Binding a mixed polar and hydrophobic surface on a DUF6817 protein

A surface that mixes hydrophobic side chains with charges of both signs is awkward to bind. A partner has to cover the oily parts while compensating any polar group it pulls out of water, and a charge that attracts one neighbor may repel the next. That was the problem facing an antibody Fv designed against a DUF6817 domain-containing protein from leotiomyceta.

Target sequence: MDHQPLTASSTTNSAMSVSATEPPPPGTDQPTTSHPKFAFLEELTGTQRHGNKTFYRHLFNVYTYLKKHGAPDEVCDAGLFHSIYGTESYTFQSERVTRDVVRGFIGDYAEELVYLFCATKDRFTVIVNNTMGLSARQARDLCCIEFANKWDQNKDRRYQRQLIMLAEAVVRLERESQGD

Starting Fv: VH: QVQLVESGGGVVRPGRSLRLSCAASGFTFSNYNMNWVRQAPGKGLEWVAYIDLSGTIKYYRDSVKGRFTISRDDSKNTLYLQMNSLRTEDTAVYYCARAIGGGTGVNITAGGLGVWGLGTTVTVSS VL: DIVMTQSPLSLSVTPGEPASISCRSSQSLLSDDDKEKLDWYLQKPGHSPQLLIYLTSKRASGVPDRFSGSGSGTEYTLKISRVEAEDVGVYYCMQDVSHQSTFGQGTKLEIK

Computed backbone of the complex, before any changes:
Amino acid sequence: MDHQPLTASSTTNSAMSVSATEPPPPGTDQPTTSHPKFAFLEELTGTQRHGNKTFYRHLFNVYTYLKKHGAPDEVCDAGLFHSIYGTESYTFQSERVTRDVVRGFIGDYAEELVYLFCATKDRFTVIVNNTMGLSARQARDLCCIEFANKWDQNKDRRYQRQLIMLAEAVVRLERESQGD
Amino acid sequence: QVQLVESGGGVVRPGRSLRLSCAASGFTFSNYNMNWVRQAPGKGLEWVAYIDLSGTIKYYRDSVKGRFTISRDDSKNTLYLQMNSLRTEDTAVYYCARAIGGGTGVNITAGGLGVWGLGTTVTVSS
Amino acid sequence: DIVMTQSPLSLSVTPGEPASISCRSSQSLLSDDDKEKLDWYLQKPGHSPQLLIYLTSKRASGVPDRFSGSGSGTEYTLKISRVEAEDVGVYYCMQDVSHQSTFGQGTKLEIK
């Protein structure tokens, strides 16, 4: 999996030049920045440490991994925000982070995944076995996010067993979410 | 001003039920995870049950699982503990406890039981 | 189920002297950010418990700086640099890592 993440850093040039003597057609202007969700997160998490990288870099890496591997937009957005409320194993807090603010950026379904990812104690065991009785779709999506999360932190292969278990759970839950 | 007040304790025979209530005031109840902690006479503290701010995530100590149910009603700022099939070993003072919070932001990982009620006494005896 | 073991179970201290209470867990409480969810509580005689320390080393609001917490993995310590008469009571550690939070058995602190 050596595809690069989607890059927004060069998108300021999406508007192609119209000669200086004519205004560009309506709707040809390139967006100057990525979606506001990225700027919001970078402002809050860009200087916060997470292991050997910034918290923002970790969140962005999880997003990019999910995007590259074809996850739905809601799952990618949940991955981008996956620990914004803090988790059992990672402390983070900002007075600017409320559930309504996060829902405003990524929608209700994605925010519910973020909330469950953050709030669940012993998360790995609970989501792999679905002991909370989540829908197959929710449980699958949480396992995908957890996979991407562990993958970003697996440089010394410490999570190899967990990655295998998550992959197996995703396959099982995909059949269940399709009614069989 | 931040206050938790438990009620509903009493003396009951084994096998009976009680419902404890905890009235919260002075803070936005729906922003906080909540707990029940008990203390048997002359004994230490024992965690009993947890409910998260959404009401979706609930945890219980093994000895009460299947008999006790934690719940919350955010419109009434009230936490509940339904205690069924009571046993003599359930005899204790029951405390309502609020997790430490992050002011106006969500912080579900700060940890710590920062606000406690005065407790309500449950005595289970034949 | 994580068992928390405190030592000593009772301790008698001359006012102004330091005190130290240990808490050992039956399994590691390590976290990815080195901020293990280990709390310390004081229950003064006749009162409800009060939070002293959370996340191993953070003092709760209003707690004097003579109280400090430290530790990692399976071993945690509460220190009181200069014990005062108001510090009398029973001290408890609690882990909040697993589904089921658990308290230590308590350490009674008395003044000599």
């Amino acid at each position: 999996m050596d595809h690069q993440p989607l890059t927004a850093s060069s998108t300021t040039n999406s508007a192609m030049s119209v000669s200086a003597t004519e205004p560009p057609p309506p709707g040809t202007d390139q967006p100057t920045t990525s979606h506001p969700k990225f700027a919001f997160l970078e402002e809050l998490t860009g200087t916060q440490r997470h292991g050997n990288k910034t918290f923002y870099r970790h969140l962005f890496n999880v997003y990019t991994y999910l995007k590259k591997h074809g996850a739905p937009d809601e799952v990618c957005d949940a991955g981008l925000f996956h620990s914004i409320y803090g988790t059992e194993s990672y402390t983070f807090q900002s007075e600017r982070v409320t559930r309504d603010v996060v829902r405003g950026f990524i929608g209700d379904y994605a925010e519910e995944l973020v909330y469950l990812f953050c709030a669940t104690k012993d998360r790995f065991t609970v989501i792999v076995n679905n002991t909370m009785g989540l829908s197959a779709r929710q449980a699958r999506d949480l396992c995908c996010i957890e996979f991407a999360n562990k993958w970003d932190q697996n440089k010394d292969r410490r999570y190899q067993r967990q990655l295998i278990m998550l992959a197996e759970a995703v396959v099982r839950l995909e059949r269940e979410s399709q009614g069989d | 001003q931040v206050q938790l007040v438990e009620s509903g304790g009493g003396v009951v025979r084994p096998g009976r039920s009680l419902r404890l209530s905890c009235a919260a005031s002075g803070f936005t109840f729906s922003n906080y995870n909540m707990n029940w902690v008990r203390q048997a006479p002359g004994k230490g503290l024992e965690w009993v049950a947890y409910i998260d701010l959404s009401g979706t995530i609930k945890y219980y100590r093994d000895s009460v699982k299947g008999r006790f149910t934690i719940s919350r009603d955010d419109s009434k700022n009230t936490l509940y503990l339904q205690m069924n099939s009571l046993r003599t070993e359930d005899t204790a003072v029951y405390y309502c406890a609020r997790a430490i919070g992050g002011g106006t932001g969500v912080n579900i990982t700060a940890g710590g039981l920062g606000v406690w009620g005065l407790g309500t006494t449950v005595t289970v005896s034949s | 189920d994580i068992v928390m073991t405190q030592s000593p179970l009772s301790l008698s201290v001359t006012p102004g002297e330091p005190a130290s209470i240990s808490c050992r867990s039956s399994q590691s409480l390590l976290s990815d950010d080195d901020k293990e969810k280990l709390d310390w509580y004081l229950q003064k005689p006749g009162h409800s418990p009060q939070l002293l320390i959370y996340l191993t080393s953070k003092r709760a609001s209003g707690v004097p700086d003579r109280f400090s917490g430290s530790g990692s993995g399976t071993e945690y310590t509460l220190k009181i640099s200069r014990v005062e008469a108001e510090d009398v009571g029973v001290y408890y550690c609690m882990q909040d890592v697993s589904h089921q939070s658990t308290f230590g058995q308590g350490t009674k602190l008395e003044i000599k």

All structures and binding effects here were predicted by a model, and experiments might show something different. HC and LC mark the antibody's heavy and light chains, numbered sequentially rather than by an antibody scheme.

In the starting model, HC CDR2 gathered around target Tyr115, while HC Ile108 in CDR3 lay against target Tyr85, Tyr115, Cys118 and Ala119. LC CDR1 met the target loop from Glu88 to Thr91, and LC Asp96 formed a salt bridge with target Lys121. Each mutant carried one substitution and was compared with the parent, meaning the best design up to that point.

1. For LC Lys35Val, the model predicted improved binding, and the mutant became the parent. The lysine in CDR1 had rested against target Thr91, whereas valine sat against target Ser89. Nearby, LC Asp33 gained a salt bridge with target Arg123, although LC Asp32 came close to the like charge of target Asp122. HC Ile57 also reached target Met132. A compact, uncharged side chain may have let CDR1 settle more comfortably against the target.

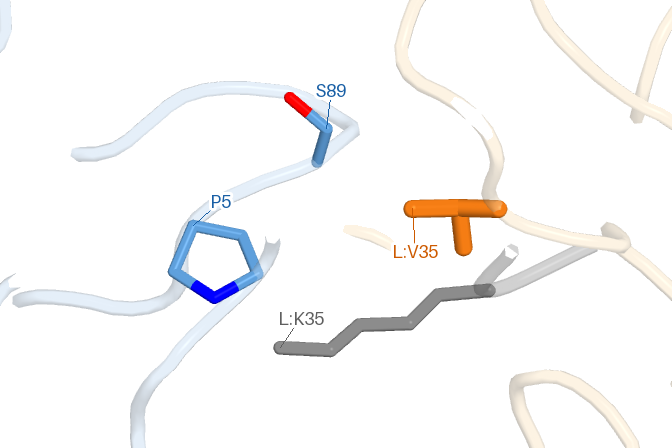
LC Lys35Val near target Pro5 and Ser89, with the old binder laid onto the new pose, the old side chain in gray, the new one in orange and target residues in blue. Dashes in these pictures mark polar contacts in a single prediction; some don't hold up in repeat predictions, and the text doesn't count them.

2. HC Leu53Asp was evaluated for its effect on binding, and the prediction was strongly unfavorable. Leucine in CDR2 had packed against target Tyr115. With aspartate, the model could not place the antibody reliably, so there were no new contacts to interpret. One plausible cost was pulling a carboxylate out of water beside an aromatic ring. The parent was kept.

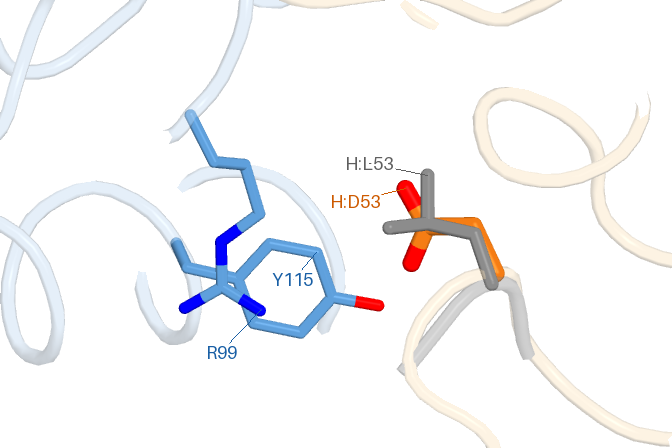
HC Leu53Asp near target Arg99 and Tyr115, with the mutant laid onto the parent's pose.

3. Introduced into the parent, LC Asp32Ser was a predicted improvement and was carried forward. Aspartate had touched target Phe124 while sitting near the negative charge of target Asp122. Serine kept the aromatic contact, and its backbone formed hydrogen bonds with target Lys150 and Gln162. Relief of charge repulsion was a likely contributor, along with the new bonds.

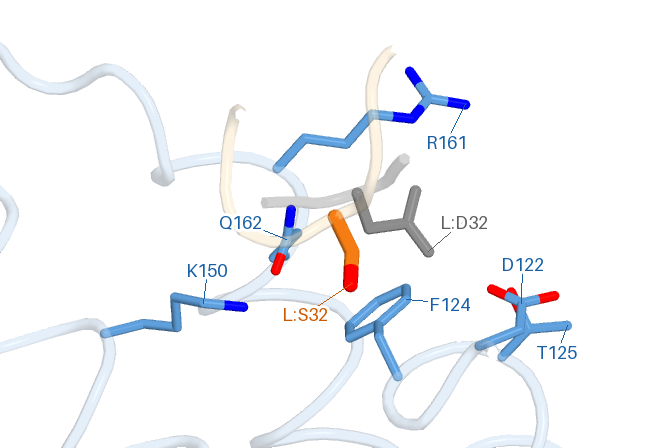
LC Asp32Ser among target Asp122, Phe124, Lys150 and Gln162.

4. For HC Gly103Phe, the model predicted improved binding, making this mutant the parent. Glycine in CDR3 had only grazed target Gln93, but the phenyl ring lay against target Tyr85, Arg99 and Tyr115. Tyrosine rings and an arginine side chain offer broad surfaces for an aromatic group, which probably explained some of the gain. The whole pose also shifted: HC Asn107 and HC Thr109 gained hydrogen bonds to target Glu88, while HC Tyr32 lost its bond to target Gln93 and HC Val106 left target Tyr85.

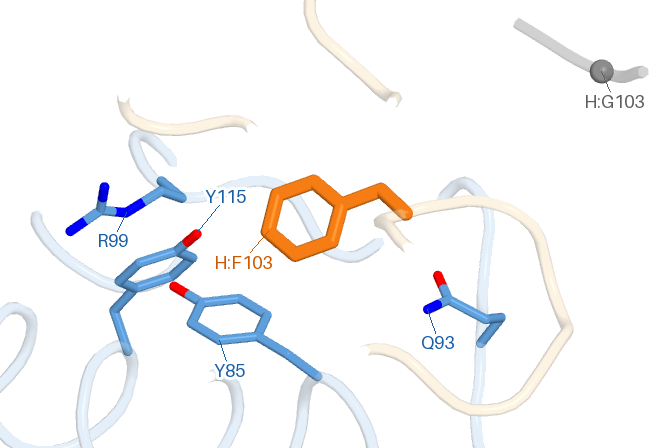
HC Gly103Phe with target Tyr85, Gln93, Arg99 and Tyr115, the old binder laid onto the new pose.

5. HC Ile108Tyr was assessed, and the computed verdict was strongly unfavorable. Isoleucine had nestled against target Thr87, Cys118 and Ala119. Tyrosine kept those neighbors and added both packing and a hydrogen bond with target Tyr115, but HC Phe103 lost its own contact with that residue. The larger ring may have crowded the site and competed with the phenylalanine, so that an extra bond came at a net cost. Isoleucine stayed.

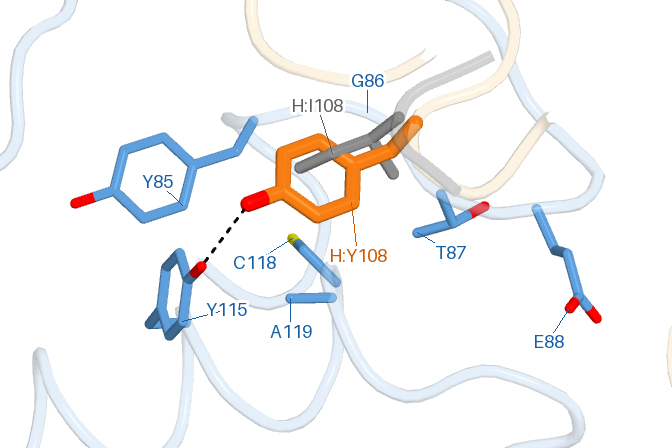
HC Ile108Tyr among target Tyr85, Thr87, Tyr115, Cys118 and Ala119.

6. Placed in CDR1, LC Ser31Thr was a neutral change for predicted binding and was set aside. Serine had only brushed target Glu88 and Asp122, while threonine made fuller contact with Glu88. An extra methyl group beside a charged loop residue apparently offered little.

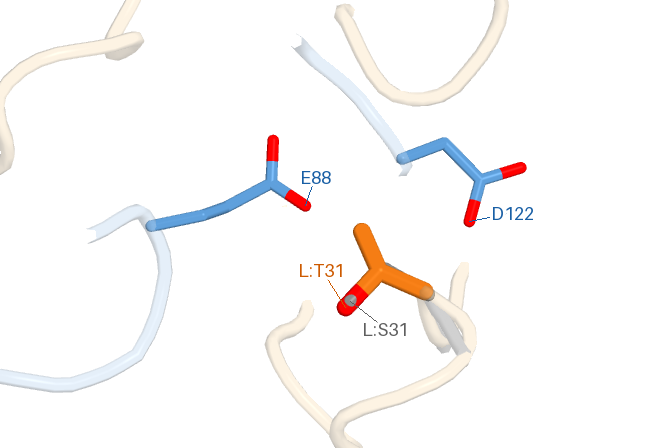
LC Ser31Thr beside target Glu88 and Asp122.

7. For LC Val35Ile, the model predicted essentially unaltered binding, so valine remained. Both side chains leaned on target Ser89, and the longer one found no additional partner. Either branched, uncharged residue seemed to suit the position that lysine had once held.

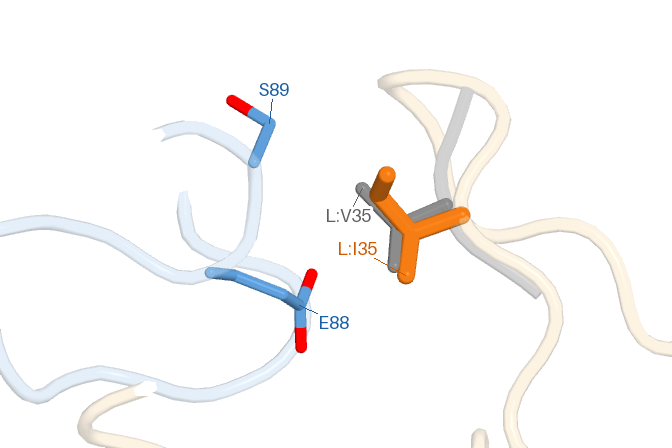
LC Val35Ile beside target Glu88 and Ser89.

8. HC Gly105Gln was evaluated, and the predicted effect on binding was unfavorable. This CDR3 glycine had skimmed target Thr91 and Gln93, and glutamine made only marginal contact with Gln93. The contacts did not explain the loss, though the loop may have needed glycine's backbone freedom. The parent was retained.

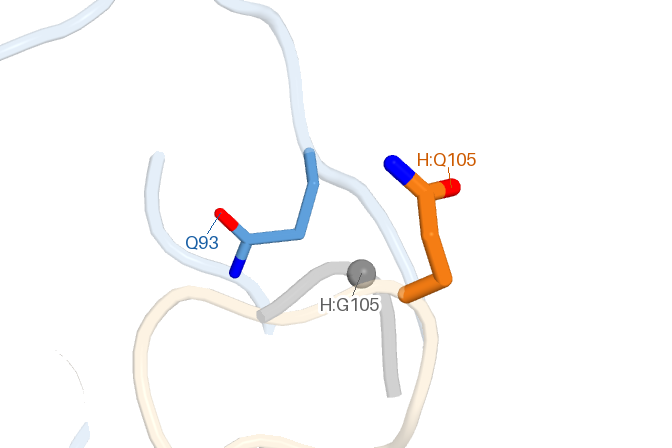
HC Gly105Gln near target Gln93.

9. Introduced into the parent, HC Ile108Thr was predicted to be neutral and was not adopted. Threonine gave up isoleucine's packing against target Cys118 and Ala119, stayed against target Thr87, and hydrogen-bonded to the target backbone at Tyr85, Gly86 and Thr87. Polar bonds appeared to compensate for lost hydrophobic contact. Taken with the tyrosine mutant, this suggested that size mattered more here than polarity.

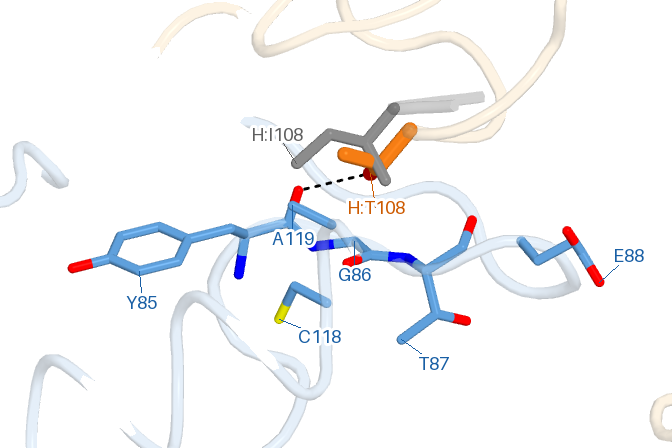
HC Ile108Thr among target Tyr85, Gly86, Thr87, Cys118 and Ala119.

10. For HC Gly102Pro, the model predicted severely impaired binding, and glycine was kept. That residue had made no consistent contact with the target, yet the proline mutant yielded no trustworthy bound structure. Proline restricts the backbone and removes its amide hydrogen, so it may have distorted CDR3 immediately before HC Phe103.

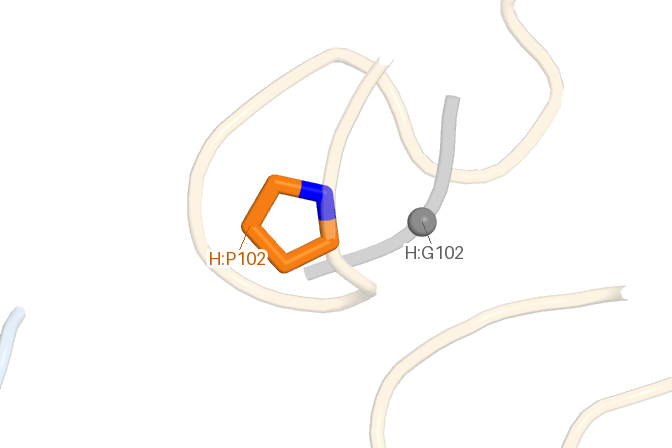
HC Gly102Pro, with no target residue near enough to be drawn.

11. HC Thr109Ile was assessed, and the computed effect on binding was neutral. The CDR3 threonine had hydrogen-bonded to target Glu88 and touched target Ala119 and Lys121. Isoleucine, lacking a hydroxyl, simply packed against Glu88 and Ala119, while HC Ile57 gained contact with target Leu116 and Thr120. Added packing may have offset the missing bond. The parent stood.

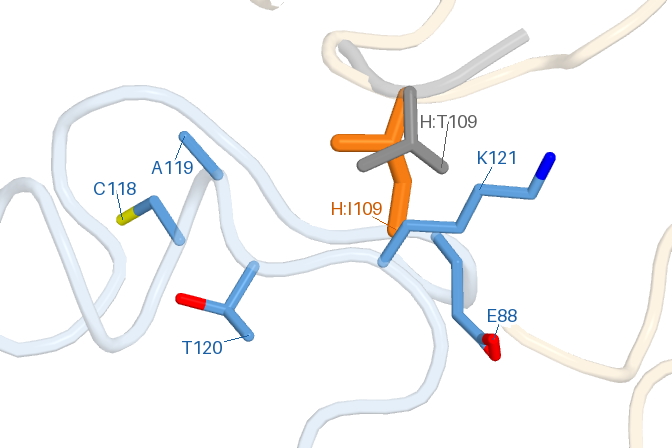
HC Thr109Ile near target Glu88, Ala119 and Lys121.

12. Placed in CDR1, LC Lys37Glu made little difference to predicted binding and was not kept. Lysine had formed a salt bridge with target Glu88 while lying near the like charge of target Lys121. Glutamate paired with Lys121 instead, and HC Thr109 lost its hydrogen bond to target Glu88. With both signs of charge in reach, the reversal seemingly traded one partner for another.

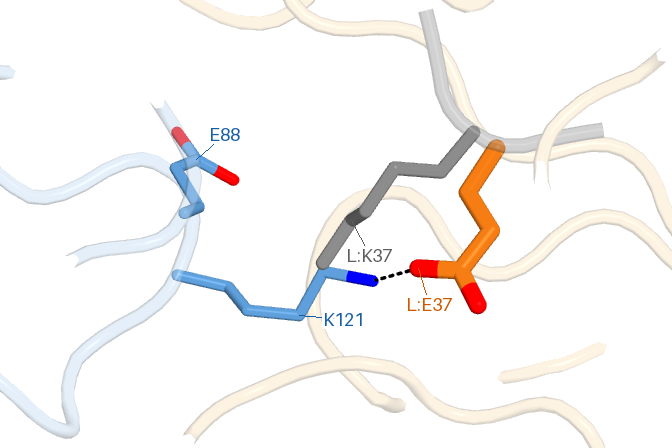
LC Lys37Glu with target Glu88 and Lys121.

13. For HC Leu53Ser, the model predicted roughly unchanged binding, and leucine stayed. Serine replaced leucine's packing against target Tyr115 with a hydrogen bond to the same residue, whose ring and hydroxyl allow either kind of contact. Since a small polar group was tolerated, the earlier penalty for aspartate more likely arose from its charge than from the loss of leucine.

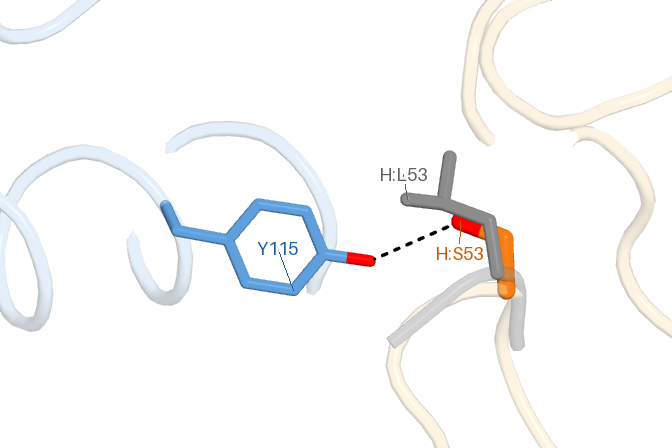
HC Leu53Ser beside target Tyr115.

14. LC His99Thr was evaluated, and the prediction was neutral, leaving the parent in place. Histidine in CDR3 had hydrogen-bonded to the backbone of target Lys121 and rested on target Val126. Threonine only grazed those residues and target Asp122. Either the histidine contributed little, or gains elsewhere made up for it, such as a bond from the HC Ser54 backbone to target Tyr115.

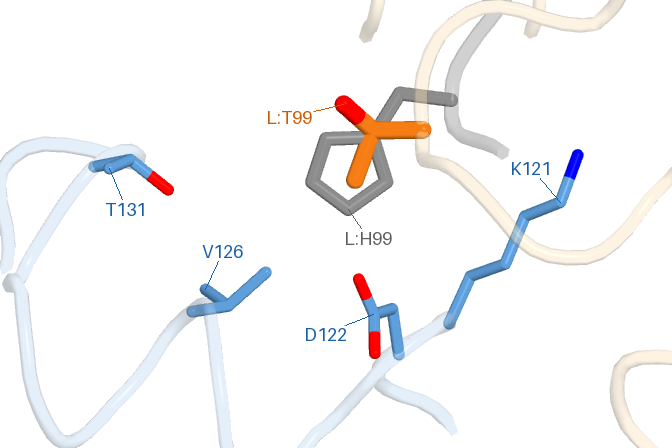
LC His99Thr near target Lys121, Asp122, Val126 and Thr131.

15. Introduced into the parent, LC Lys37Arg was a neutral change for modeled binding and was set aside. Arginine preserved both the salt bridge with target Glu88 and the like-charge approach to target Lys121, against which it now also packed. HC Thr109 again lost its bond to target Glu88. The similar showing of lysine, glutamate and arginine implied that neither sign of charge had a clear advantage.

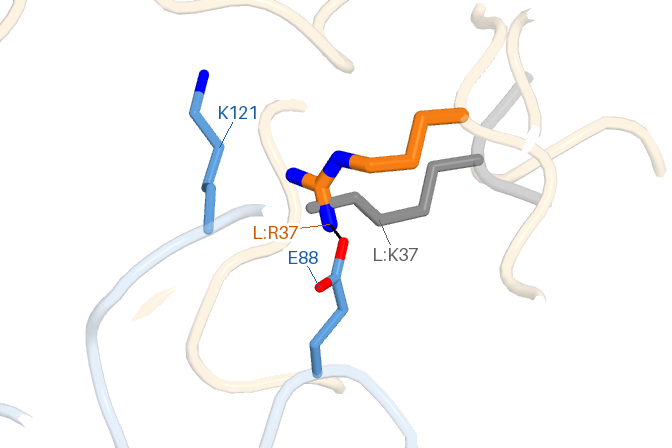
LC Lys37Arg with target Glu88 and Lys121.

16. For HC Asn107Tyr, the model predicted about the same binding, and the parent was kept. Asparagine in CDR3 had touched target Glu88 and hydrogen-bonded to its backbone. Tyrosine lost that bond but spread across target Gly86, Thr87, Glu88 and Thr91. Meanwhile HC Phe103 left target Tyr115, HC Ile108 left target Thr87, and HC Thr109 lost its bond to target Glu88. The broader footprint appeared to come at its neighbors' expense.

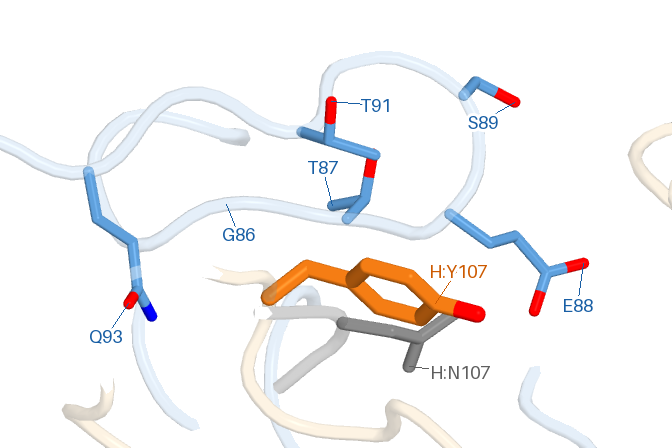
HC Asn107Tyr along target Gly86, Thr87, Glu88 and Thr91.

The best design overall was mutant 4, which combined LC Lys35Val, LC Asp32Ser and HC Gly103Phe. Its predicted binding was far better than that of the starting Fv, and its interface was modeled with confidence.

Final Fv: VH: QVQLVESGGGVVRPGRSLRLSCAASGFTFSNYNMNWVRQAPGKGLEWVAYIDLSGTIKYYRDSVKGRFTISRDDSKNTLYLQMNSLRTEDTAVYYCARAIGGFTGVNITAGGLGVWGLGTTVTVSS VL: DIVMTQSPLSLSVTPGEPASISCRSSQSLLSSDDVEKLDWYLQKPGHSPQLLIYLTSKRASGVPDRFSGSGSGTEYTLKISRVEAEDVGVYYCMQDVSHQSTFGQGTKLEIK

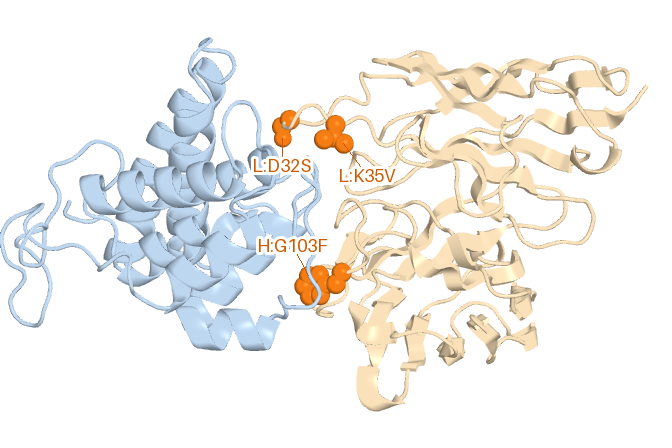
The whole final complex, with the target in pale blue, the antibody in pale orange and the side chains that differ from the start as orange spheres.

Against this target, the predictions favored a packed core around target Tyr115. HC Asp52, Leu53 and Ser54 met that residue, while an aromatic ring at HC 103 linked it with target Tyr85 and Arg99. HC 108 suited a compact, branched side chain, either isoleucine or threonine, beside target Thr87. On the more polar side, the model preferred an uncharged serine at LC 32 near target Asp122, and valine or isoleucine at LC 35 against target Ser89. Salt bridges from LC Asp33 to target Arg123 and Lys150, and from LC Asp96 to target Lys121, supported the modeled interface, though neither position was varied.

LC 31, 37 and 99 and HC 107 and 109 accepted the alternatives tried without predicted benefit. The predictions argued against aspartate at HC 53 or LC 32, lysine at LC 35 and a bulky ring at HC 108. They also favored keeping the glycines at HC 102 and 105, where proline and glutamine, respectively, were costly even though the original residues hardly met the target.